Mutating a nanobody against an inositol monophosphatase family protein

The target was an inositol monophosphatase family protein from Nocardioidaceae: MPLTTDAVMELMQSVAAEVITPRFRSLSQSQIHEKKPGDLVTVADREAEALLTRALQDAYPEAVILGEEHYAESPSLMGKFRAAGHGFTVDPVDGTKNFVNGSKDHAVMIAEVLDGVTVRGWIWQPEHGQAWVAERGGGVR

The starting nanobody, numbered sequentially along its chain: QVQLVESGGGLVQPGRSLRLSCAASGYTIRFFTLAWYRQAPGKQRELVASIGPGGDTNYADSVKGRFTISRDNGKNTVYLQMNSLKPEDTAVYYCNVKGSDYWGQGTQVTVSS

Structure prediction before any mutation:
Amino acid sequence: MPLTTDAVMELMQSVAAEVITPRFRSLSQSQIHEKKPGDLVTVADREAEALLTRALQDAYPEAVILGEEHYAESPSLMGKFRAAGHGFTVDPVDGTKNFVNGSKDHAVMIAEVLDGVTVRGWIWQPEHGQAWVAERGGGVR
Amino acid sequence: QVQLVESGGGLVQPGRSLRLSCAASGYTIRFFTLAWYRQAPGKQRELVASIGPGGDTNYADSVKGRFTISRDNGKNTVYLQMNSLKPEDTAVYYCNVKGSDYWGQGTQVTVSS
């Protein structure tokens, strides 16, 4: 296991501090895009996804990293993800509408999947300072 | 492939200084805590200093005020400035990305008159 559960949480927290938190209640209109009616994306989402994806890919060269925005641009990624024995899902700003509207209720979310089974999960809420991690066979904390 | 390479060790007299470097490749250190450890012959490896992604530092009591850890994310490198060296600082020094399997091969520091 190249990265411990705590190291992945540190990655999420440090990426959020660099590219998500500074934009909370500080986005210009040009930094917010509507992909479809009601489906928003911001510069924070795109940058956080890219940084998280690169860091996970460097640590797990054989894993498929399924990022929300990358999947939207390349739908075949889901097939590769399902075919791989090991992968991660990345939702860099779960609750983008809340984020755009200045609500603290948004989160960074990552899940690790091994052979179709979720084996680790992470949730970081930067504006609440709340972190949750779960491991298969362990409790949530 | 992830590599960590330490350098800057050597033989020095007590009271002198050394600066260790740890260059990482194949992996960005930018978002992680980096640490220096040391291991003297016949002893367990001990934490010397750590530096978080936000710059927060922590030091072993035996080196506080003498050693300074720093990082340069643009060079993907972490440093340990070791001042006022003592014979008891003699050890192999290793860098590590905290919470990972990534360790360097170590660099020898020998402090002897």
């Amino acid at each position: 296991m190249p990265l411990t559960t705590d190291a992945v949480m540190e990655l999420m927290q440090s990426v959020a501090a660099e590219v998500i938190t500074p934009r909370f209640r500080s986005l210009s209109q040009s930094q917010i895009h509507e992909k479809k009616p009601g489906d928003l994306v911001t510069v924070a989402d795109r940058e956080a996804e890219a940084l998280l994806t690169r860091a996970l890919q460097d640590a797990y060269p054989e894993a498929v990293i399924l990022g929300e925005e990358h999947y939207a641009e390349s739908p075949s990624l889901m097939g590769k993800f399902r075919a791989a024995g090991h992968g991660f899902t990345v939702d860099p700003v779960d609750g983008t509408k809340n984020f755009v509207n200045g609500s603290k209720d948004h989160a960074v979310m990552i899940a690790e999947v091994l052979d179709g089974v979720t084996v680790r999960g992470w949730i970081w809420q930067p504006e609440h300072g709340q972190a949750w991690v779960a491991e298969r066979g362990g409790g949530v904390r | 492939q992830v590599q960590l390479v330490e350098s800057g060790g050597g033989l020095v007299q007590p009271g002198r200084s050394l600066r260790l470097s740890c260059a990482a490749s194949g992996y960005t250190i930018r978002f992680f805590t980096l640490a220096w450890y040391r291991q003297a012959p016949g002893k367990q490896r001990e934490l010397v200093a750590s530096i978080g992604p936000g710059g927060d530092t922590n030091y072993a009591d035996s080196v506080k005020g003498r050693f300074t850890i720093s990082r340069d994310n643009g060079k993907n490198t972490v440093y340990l400035q070791m001042n006022s060296l003592k014979p008891e600082d003699t050890a192999v020094y290793y860098c590590n990305v905290k919470g990972s399997d990534y360790w360097g091969q170590g660099t020898q520091v020998t402090v002897s008159s």

All structures and binding outcomes described here were computed predictions, not measurements.

1. The first candidate, S100I in CDR3, was predicted to bind worse than the starting sequence. Serine had only grazed target P2 and L3. Isoleucine packed against L3, but the binder's neighboring G99 lost a backbone hydrogen bond to target T4, suggesting that the added bulk disturbed the loop.

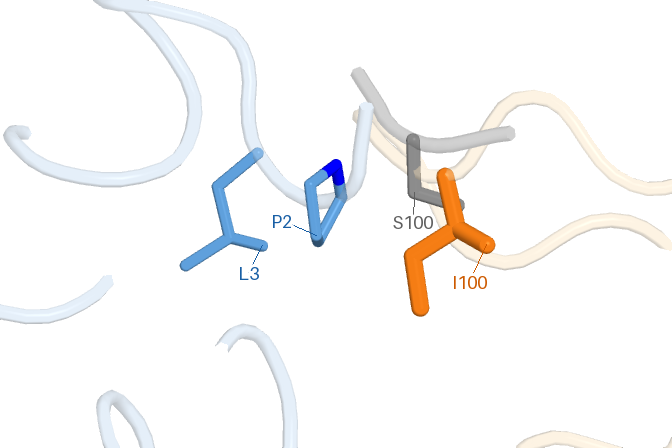
S100I beside target P2 and L3, with the old side chain in gray, the new one in orange and target residues in blue. Each close-up shows one of several predicted models, with close polar atoms joined by dashes; the text goes by what most predictions agree on, which may be fewer bonds.

2. G99A, also in CDR3, had a strongly negative predicted effect. Glycine had hydrogen-bonded through its backbone to target T4, whereas the alanine variant could not be placed reliably. Even a methyl group may have crowded this spot or disfavored a backbone shape that glycine adopts easily.

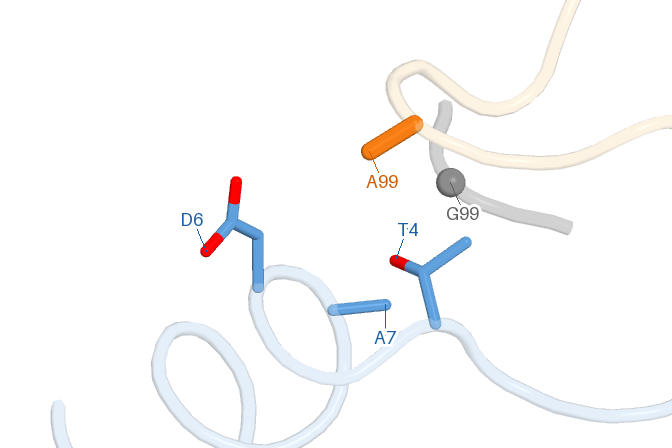
G99A with target T4, D6 and A7.

3. F31Y/Y102F was predicted to bind better and became the parent sequence. In CDR1, Y31 kept the phenylalanine's contacts with target L11, S14, V15 and L51 and added packing and a hydrogen bond to E18, whose carboxylate suits a hydroxyl donor. In CDR3, F102 settled against target P2 and A59, which tyrosine had only brushed. Binder F32 lost contact with target L3. Either mutation, or both, could have supplied the gain.

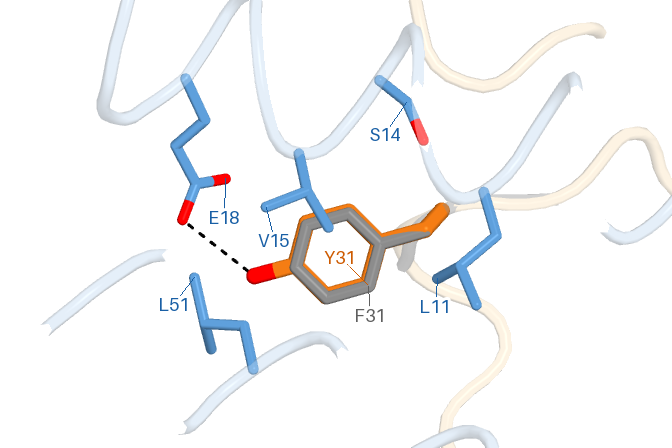
F31Y among target L11, S14, V15, E18 and L51.

4. G26T in CDR1 gave a far better predicted binder and was carried into the parent sequence. Glycine had scarcely reached target D58, while threonine packed against it and formed a hydrogen bond. The surroundings shifted too: binder V2 met target D58, binder Y27 moved from target D58 and A59 to L51 and R54, and binder R30 lost its salt bridge to target E18. The benefit may have come from this repositioning as well as the new bond.

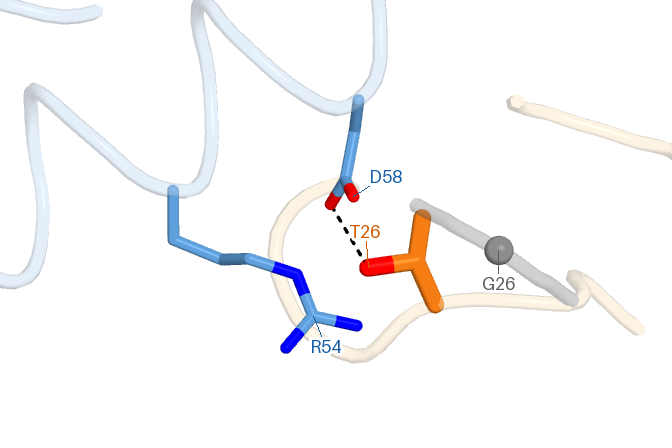
G26T near target R54 and D58, with the old binder laid onto the new pose.

5. Y31H was predicted to be very harmful. Histidine still lay against target L11, S14 and V15 and hydrogen-bonded to S14, but it lost L51 and E18, probably because its smaller ring fell short. The returning salt bridge between binder R30 and target E18 did not compensate.

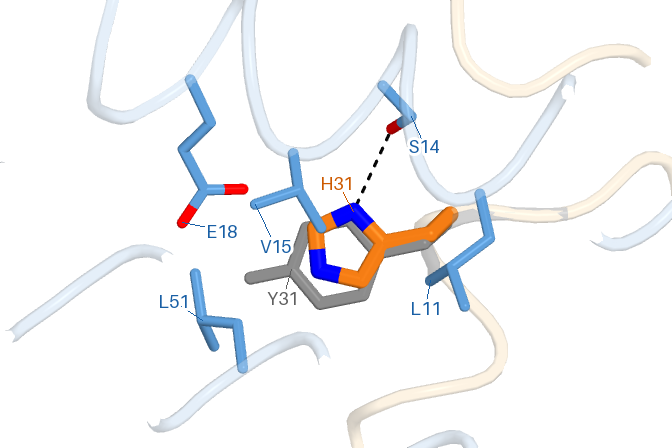
Y31H with target L11, S14, V15, E18 and L51.

6. F32N/K98V was predicted to bind far worse. In the parent sequence, F32 of CDR1 covered target L3, A7 and L11, while K98 of CDR3 hardly met A7. The candidate had no dependable pose. Putting a small polar residue over that hydrophobic patch was a plausible cause, although neither mutation was tested alone.

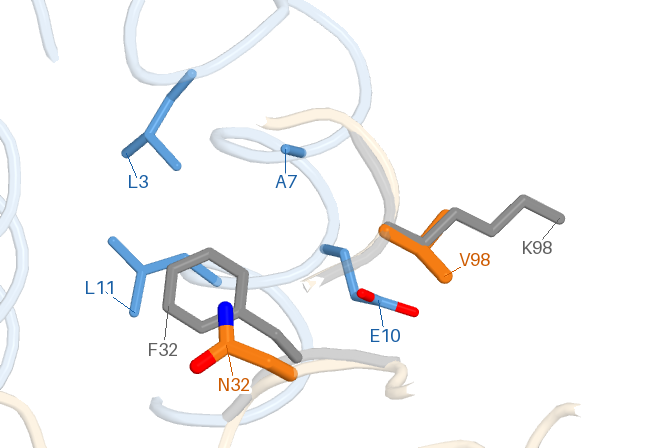
F32N/K98V laid onto the parent's pose, with target L3, A7, E10 and L11.

7. For T28F/T33L, both in CDR1, the predicted effect was strongly negative. T28 had rested against target R54 and A55 and hydrogen-bonded to D58; phenylalanine touched A55 and D58 without that bond. L33 lost both of threonine's hydrogen bonds to target E10. Each mutation removed a hydroxyl facing an acidic residue, so both may have contributed.

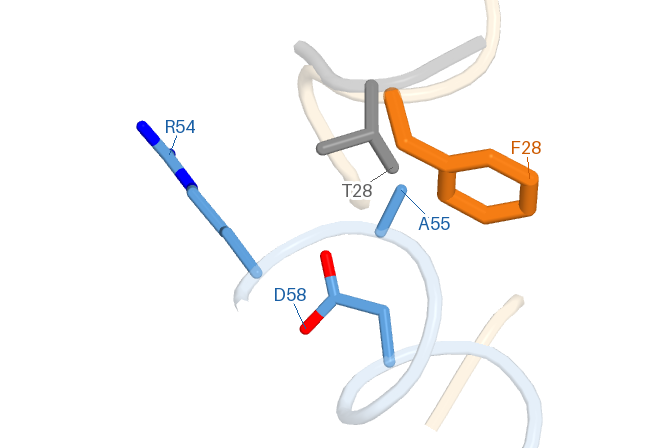
T28F beside target R54, A55 and D58.

8. T28S/F102Y was a far poorer predicted binder. Serine kept the hydroxyl of T28 but lacked its methyl group, near target R54 and A55, while tyrosine added a hydroxyl beside the nonpolar target P2 and A59. No trustworthy complex emerged, so contacts could not explain why such small changes cost so much.

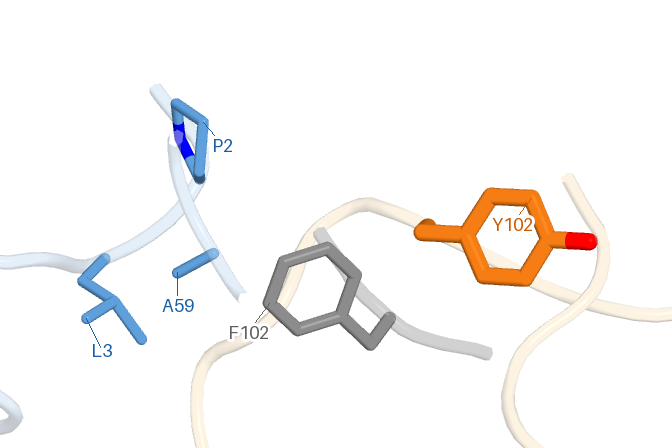
F102Y laid onto the parent's pose, with target P2, L3 and A59.

9. The CDR1 pair Y31M/F32H was predicted to be very harmful. Methionine preserved much of the tyrosine's packing but lost target E18, and histidine held target L11 while giving up L3 and A7. Binder Y27 also left target L51, though binder R30 regained its salt bridge. The missing hydrogen bond and the thinner hydrophobic cover were both possible causes.

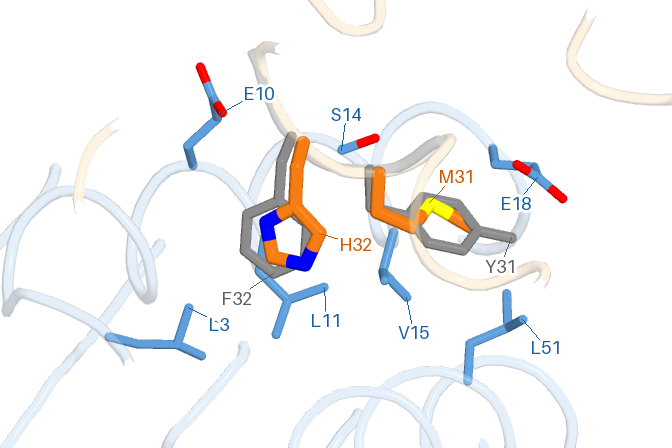
Y31M/F32H with target L3, E10, L11, S14, V15, E18 and L51.

10. With S100N, the nanobody was predicted to bind far worse. Its placement on the target became uncertain, which serine's faint contacts with target P2 and L3 did not explain. Since isoleucine had also been unfavorable, size or loop shape seemed more important here than polarity.

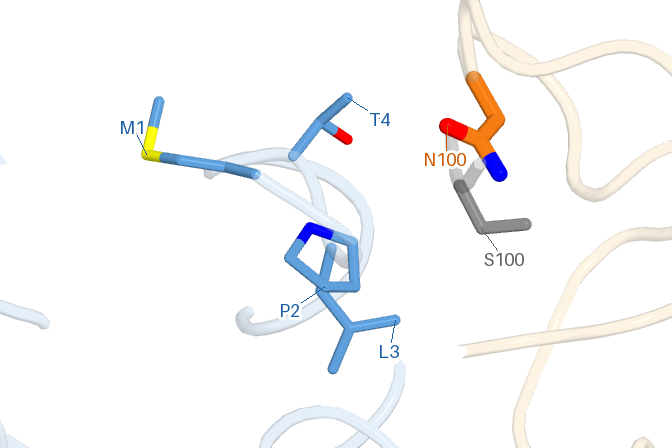
S100N near target M1, P2, L3 and T4.

11. G99M also had a strongly negative predicted effect. As with alanine, no reliable pose was found. The two results suggested that the backbone bonds to target T4 depended on having no side chain at this position.

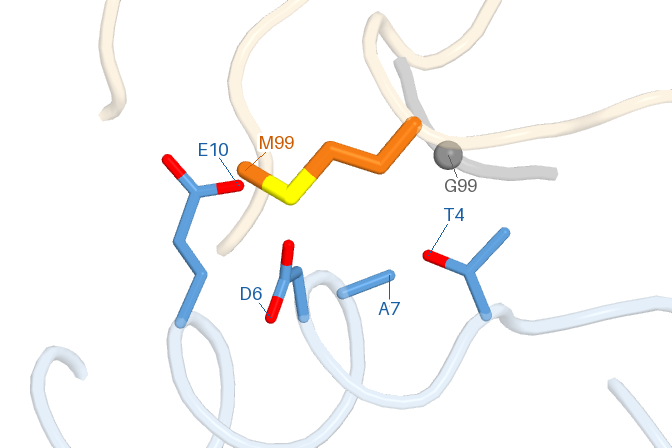
G99M with target T4, D6, A7 and E10.

12. T28V/F32Y made a much poorer predicted binder. V28 lost the threonine's contacts with target R54, A55 and D58 and merely skimmed S14. Y32 kept target L11 but traded L3 and A7 for L51, R54 and A55, hydrogen-bonding to the L51 backbone. Binder T26 also stopped packing against target D58. CDR1 appeared to have shifted across the target, gaining contacts that did not make up for those lost.

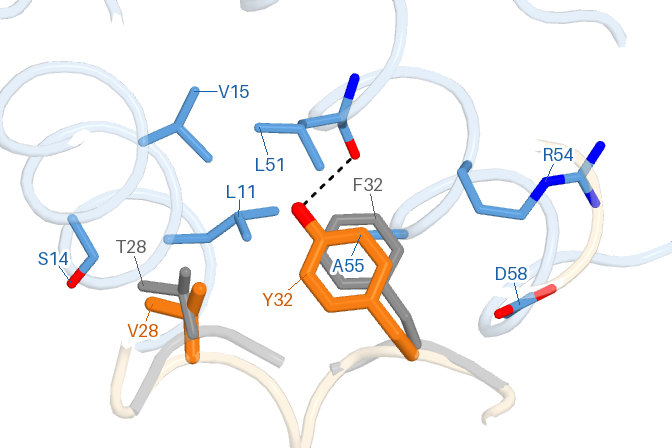
T28V/F32Y near target L11, S14, L51, R54, A55 and D58, with the old binder laid onto the new pose.

13. D101T in CDR3 was predicted to be highly harmful. Aspartate had packed against target M1 and P2 and hydrogen-bonded to the backbone of each, whereas the threonine variant gave no convincing complex. A neutral, branched side chain may have been less able to hold the start of the target chain.

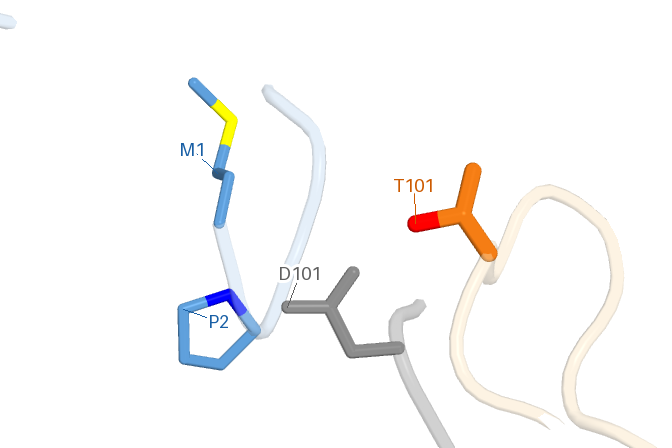
D101T laid onto the parent's pose, with target M1 and P2.

14. Y27T in CDR1 was predicted to be roughly harmless, but it offered no gain and was not kept. Tyrosine had leaned on target L51 and R54, while threonine only grazed R54. Binder T26 lost its hydrogen bond to target D58, and binder R30 recovered its salt bridge to target E18. These changes may have balanced, or the ring may have contributed little.

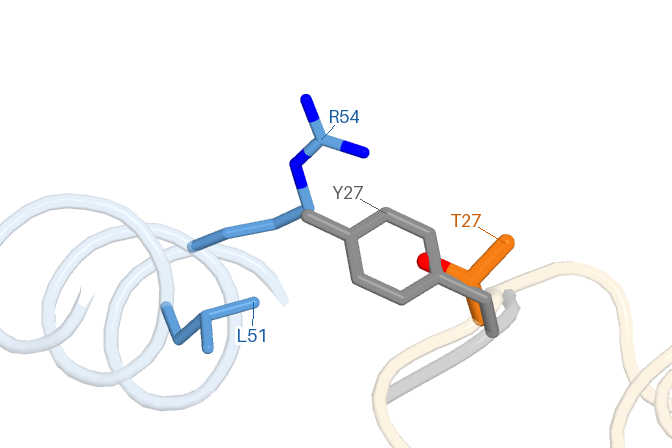
Y27T beside target L51 and R54.

15. P53K/S100Y was predicted to bind far worse. P53 in CDR2 had sat against target E10 and S14, and the candidate could not be positioned with confidence. A bulky residue at binder position 100 fitted the earlier pattern, but its effect could not be separated from replacing a rigid proline with a long, charged lysine.

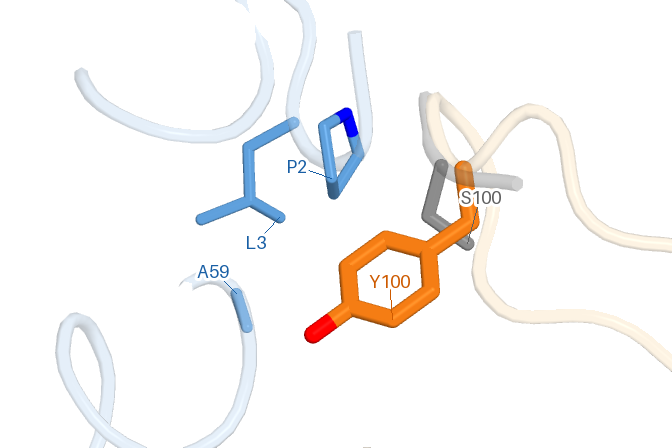
S100Y with target P2, L3 and A59.

16. The predicted effect of S100D was strongly negative. No credible pose remained to compare with serine's light touch on target P2 and L3. Hydrophobic, neutral polar and acidic replacements had now each fared worse, consistent with the loop needing a small residue here.

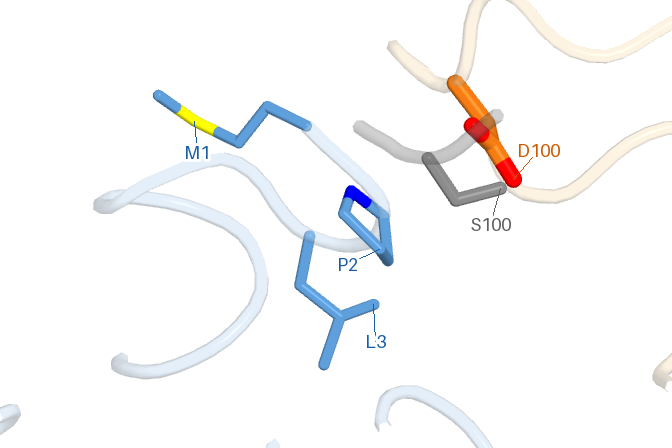
S100D laid onto the parent's pose, with target M1, P2 and L3.

17. D101A/F102Y was a far poorer predicted binder. Alanine still packed against target P2 but lost both hydrogen bonds, and Y102 left target P2 and A59 for M1. Binder V2 and T26 also came away from target D58, although binder Y27 reached it and the R30 salt bridge returned. The CDR3 changes seemed to unsettle CDR1 as well, with neither mutation's share isolated.

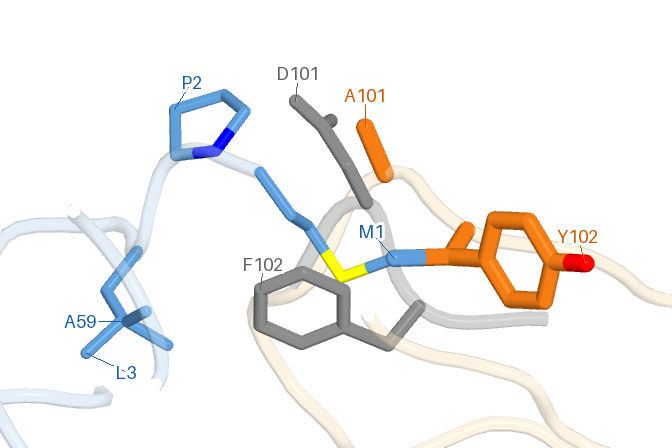
D101A/F102Y among target M1, P2, L3 and A59.

18. T33K was predicted to bind worse. Despite its opposite charge, lysine made almost no contact with target E10, and both of threonine's hydrogen bonds disappeared. Binder F32 lost target A7, while binder R30 regained target E18. The geometry of a short hydroxyl side chain apparently mattered more than complementary charge.

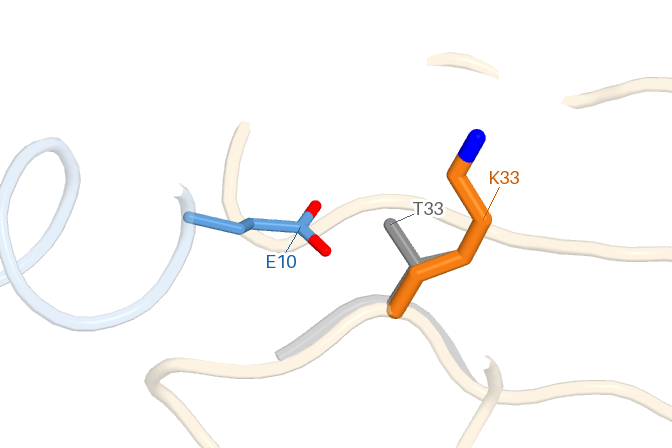
T33K beside target E10.

The best design was candidate 4, carrying G26T/F31Y/Y102F. It had a confidently modeled interface and was predicted to bind far better than the starting nanobody.

Its sequence: QVQLVESGGGLVQPGRSLRLSCAASTYTIRYFTLAWYRQAPGKQRELVASIGPGGDTNYADSVKGRFTISRDNGKNTVYLQMNSLKPEDTAVYYCNVKGSDFWGQGTQVTVSS

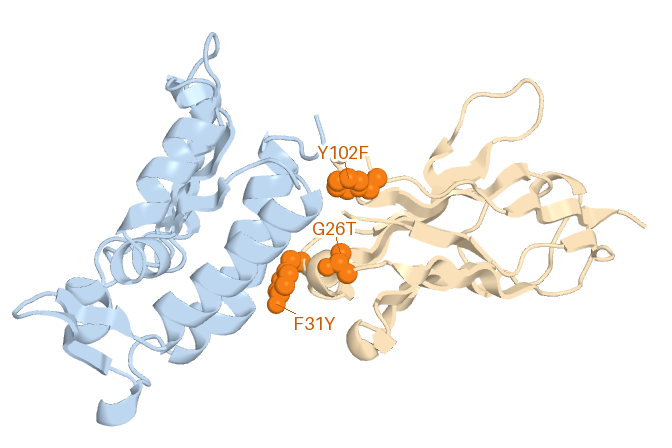
The final complex, with the target in pale blue, the binder in pale orange and the G26T/F31Y/Y102F side chains as orange spheres.

The predictions favored a CDR1 that offered hydroxyl groups to the acidic residues on the target's helices: binder T26 and T28 to target D58, Y31 to target E18, and T33 to target E10. They also favored aromatic rings over the hydrophobic surface, with Y31 on target L11, V15 and L51, and F32 on target L3, A7 and L11. Binder P53 added packing beside target E10 and S14, while binder position 27 accepted either tyrosine or threonine.

Along the target's first few residues, the preferred CDR3 had glycine at 99 for backbone bonding to target T4, a small serine at 100, aspartate at 101 against target M1 and P2, and phenylalanine at 102 against target P2 and A59. The models argued against enlarging binder positions 99 or 100, shrinking the ring at 31, or replacing T33 or D101. Changes to binder T28, F32 and P53 also fared poorly, though only paired mutations were tried. Nor did the predictions reward trading these contacts for the salt bridge between binder R30 and target E18, which never returned alongside an improvement.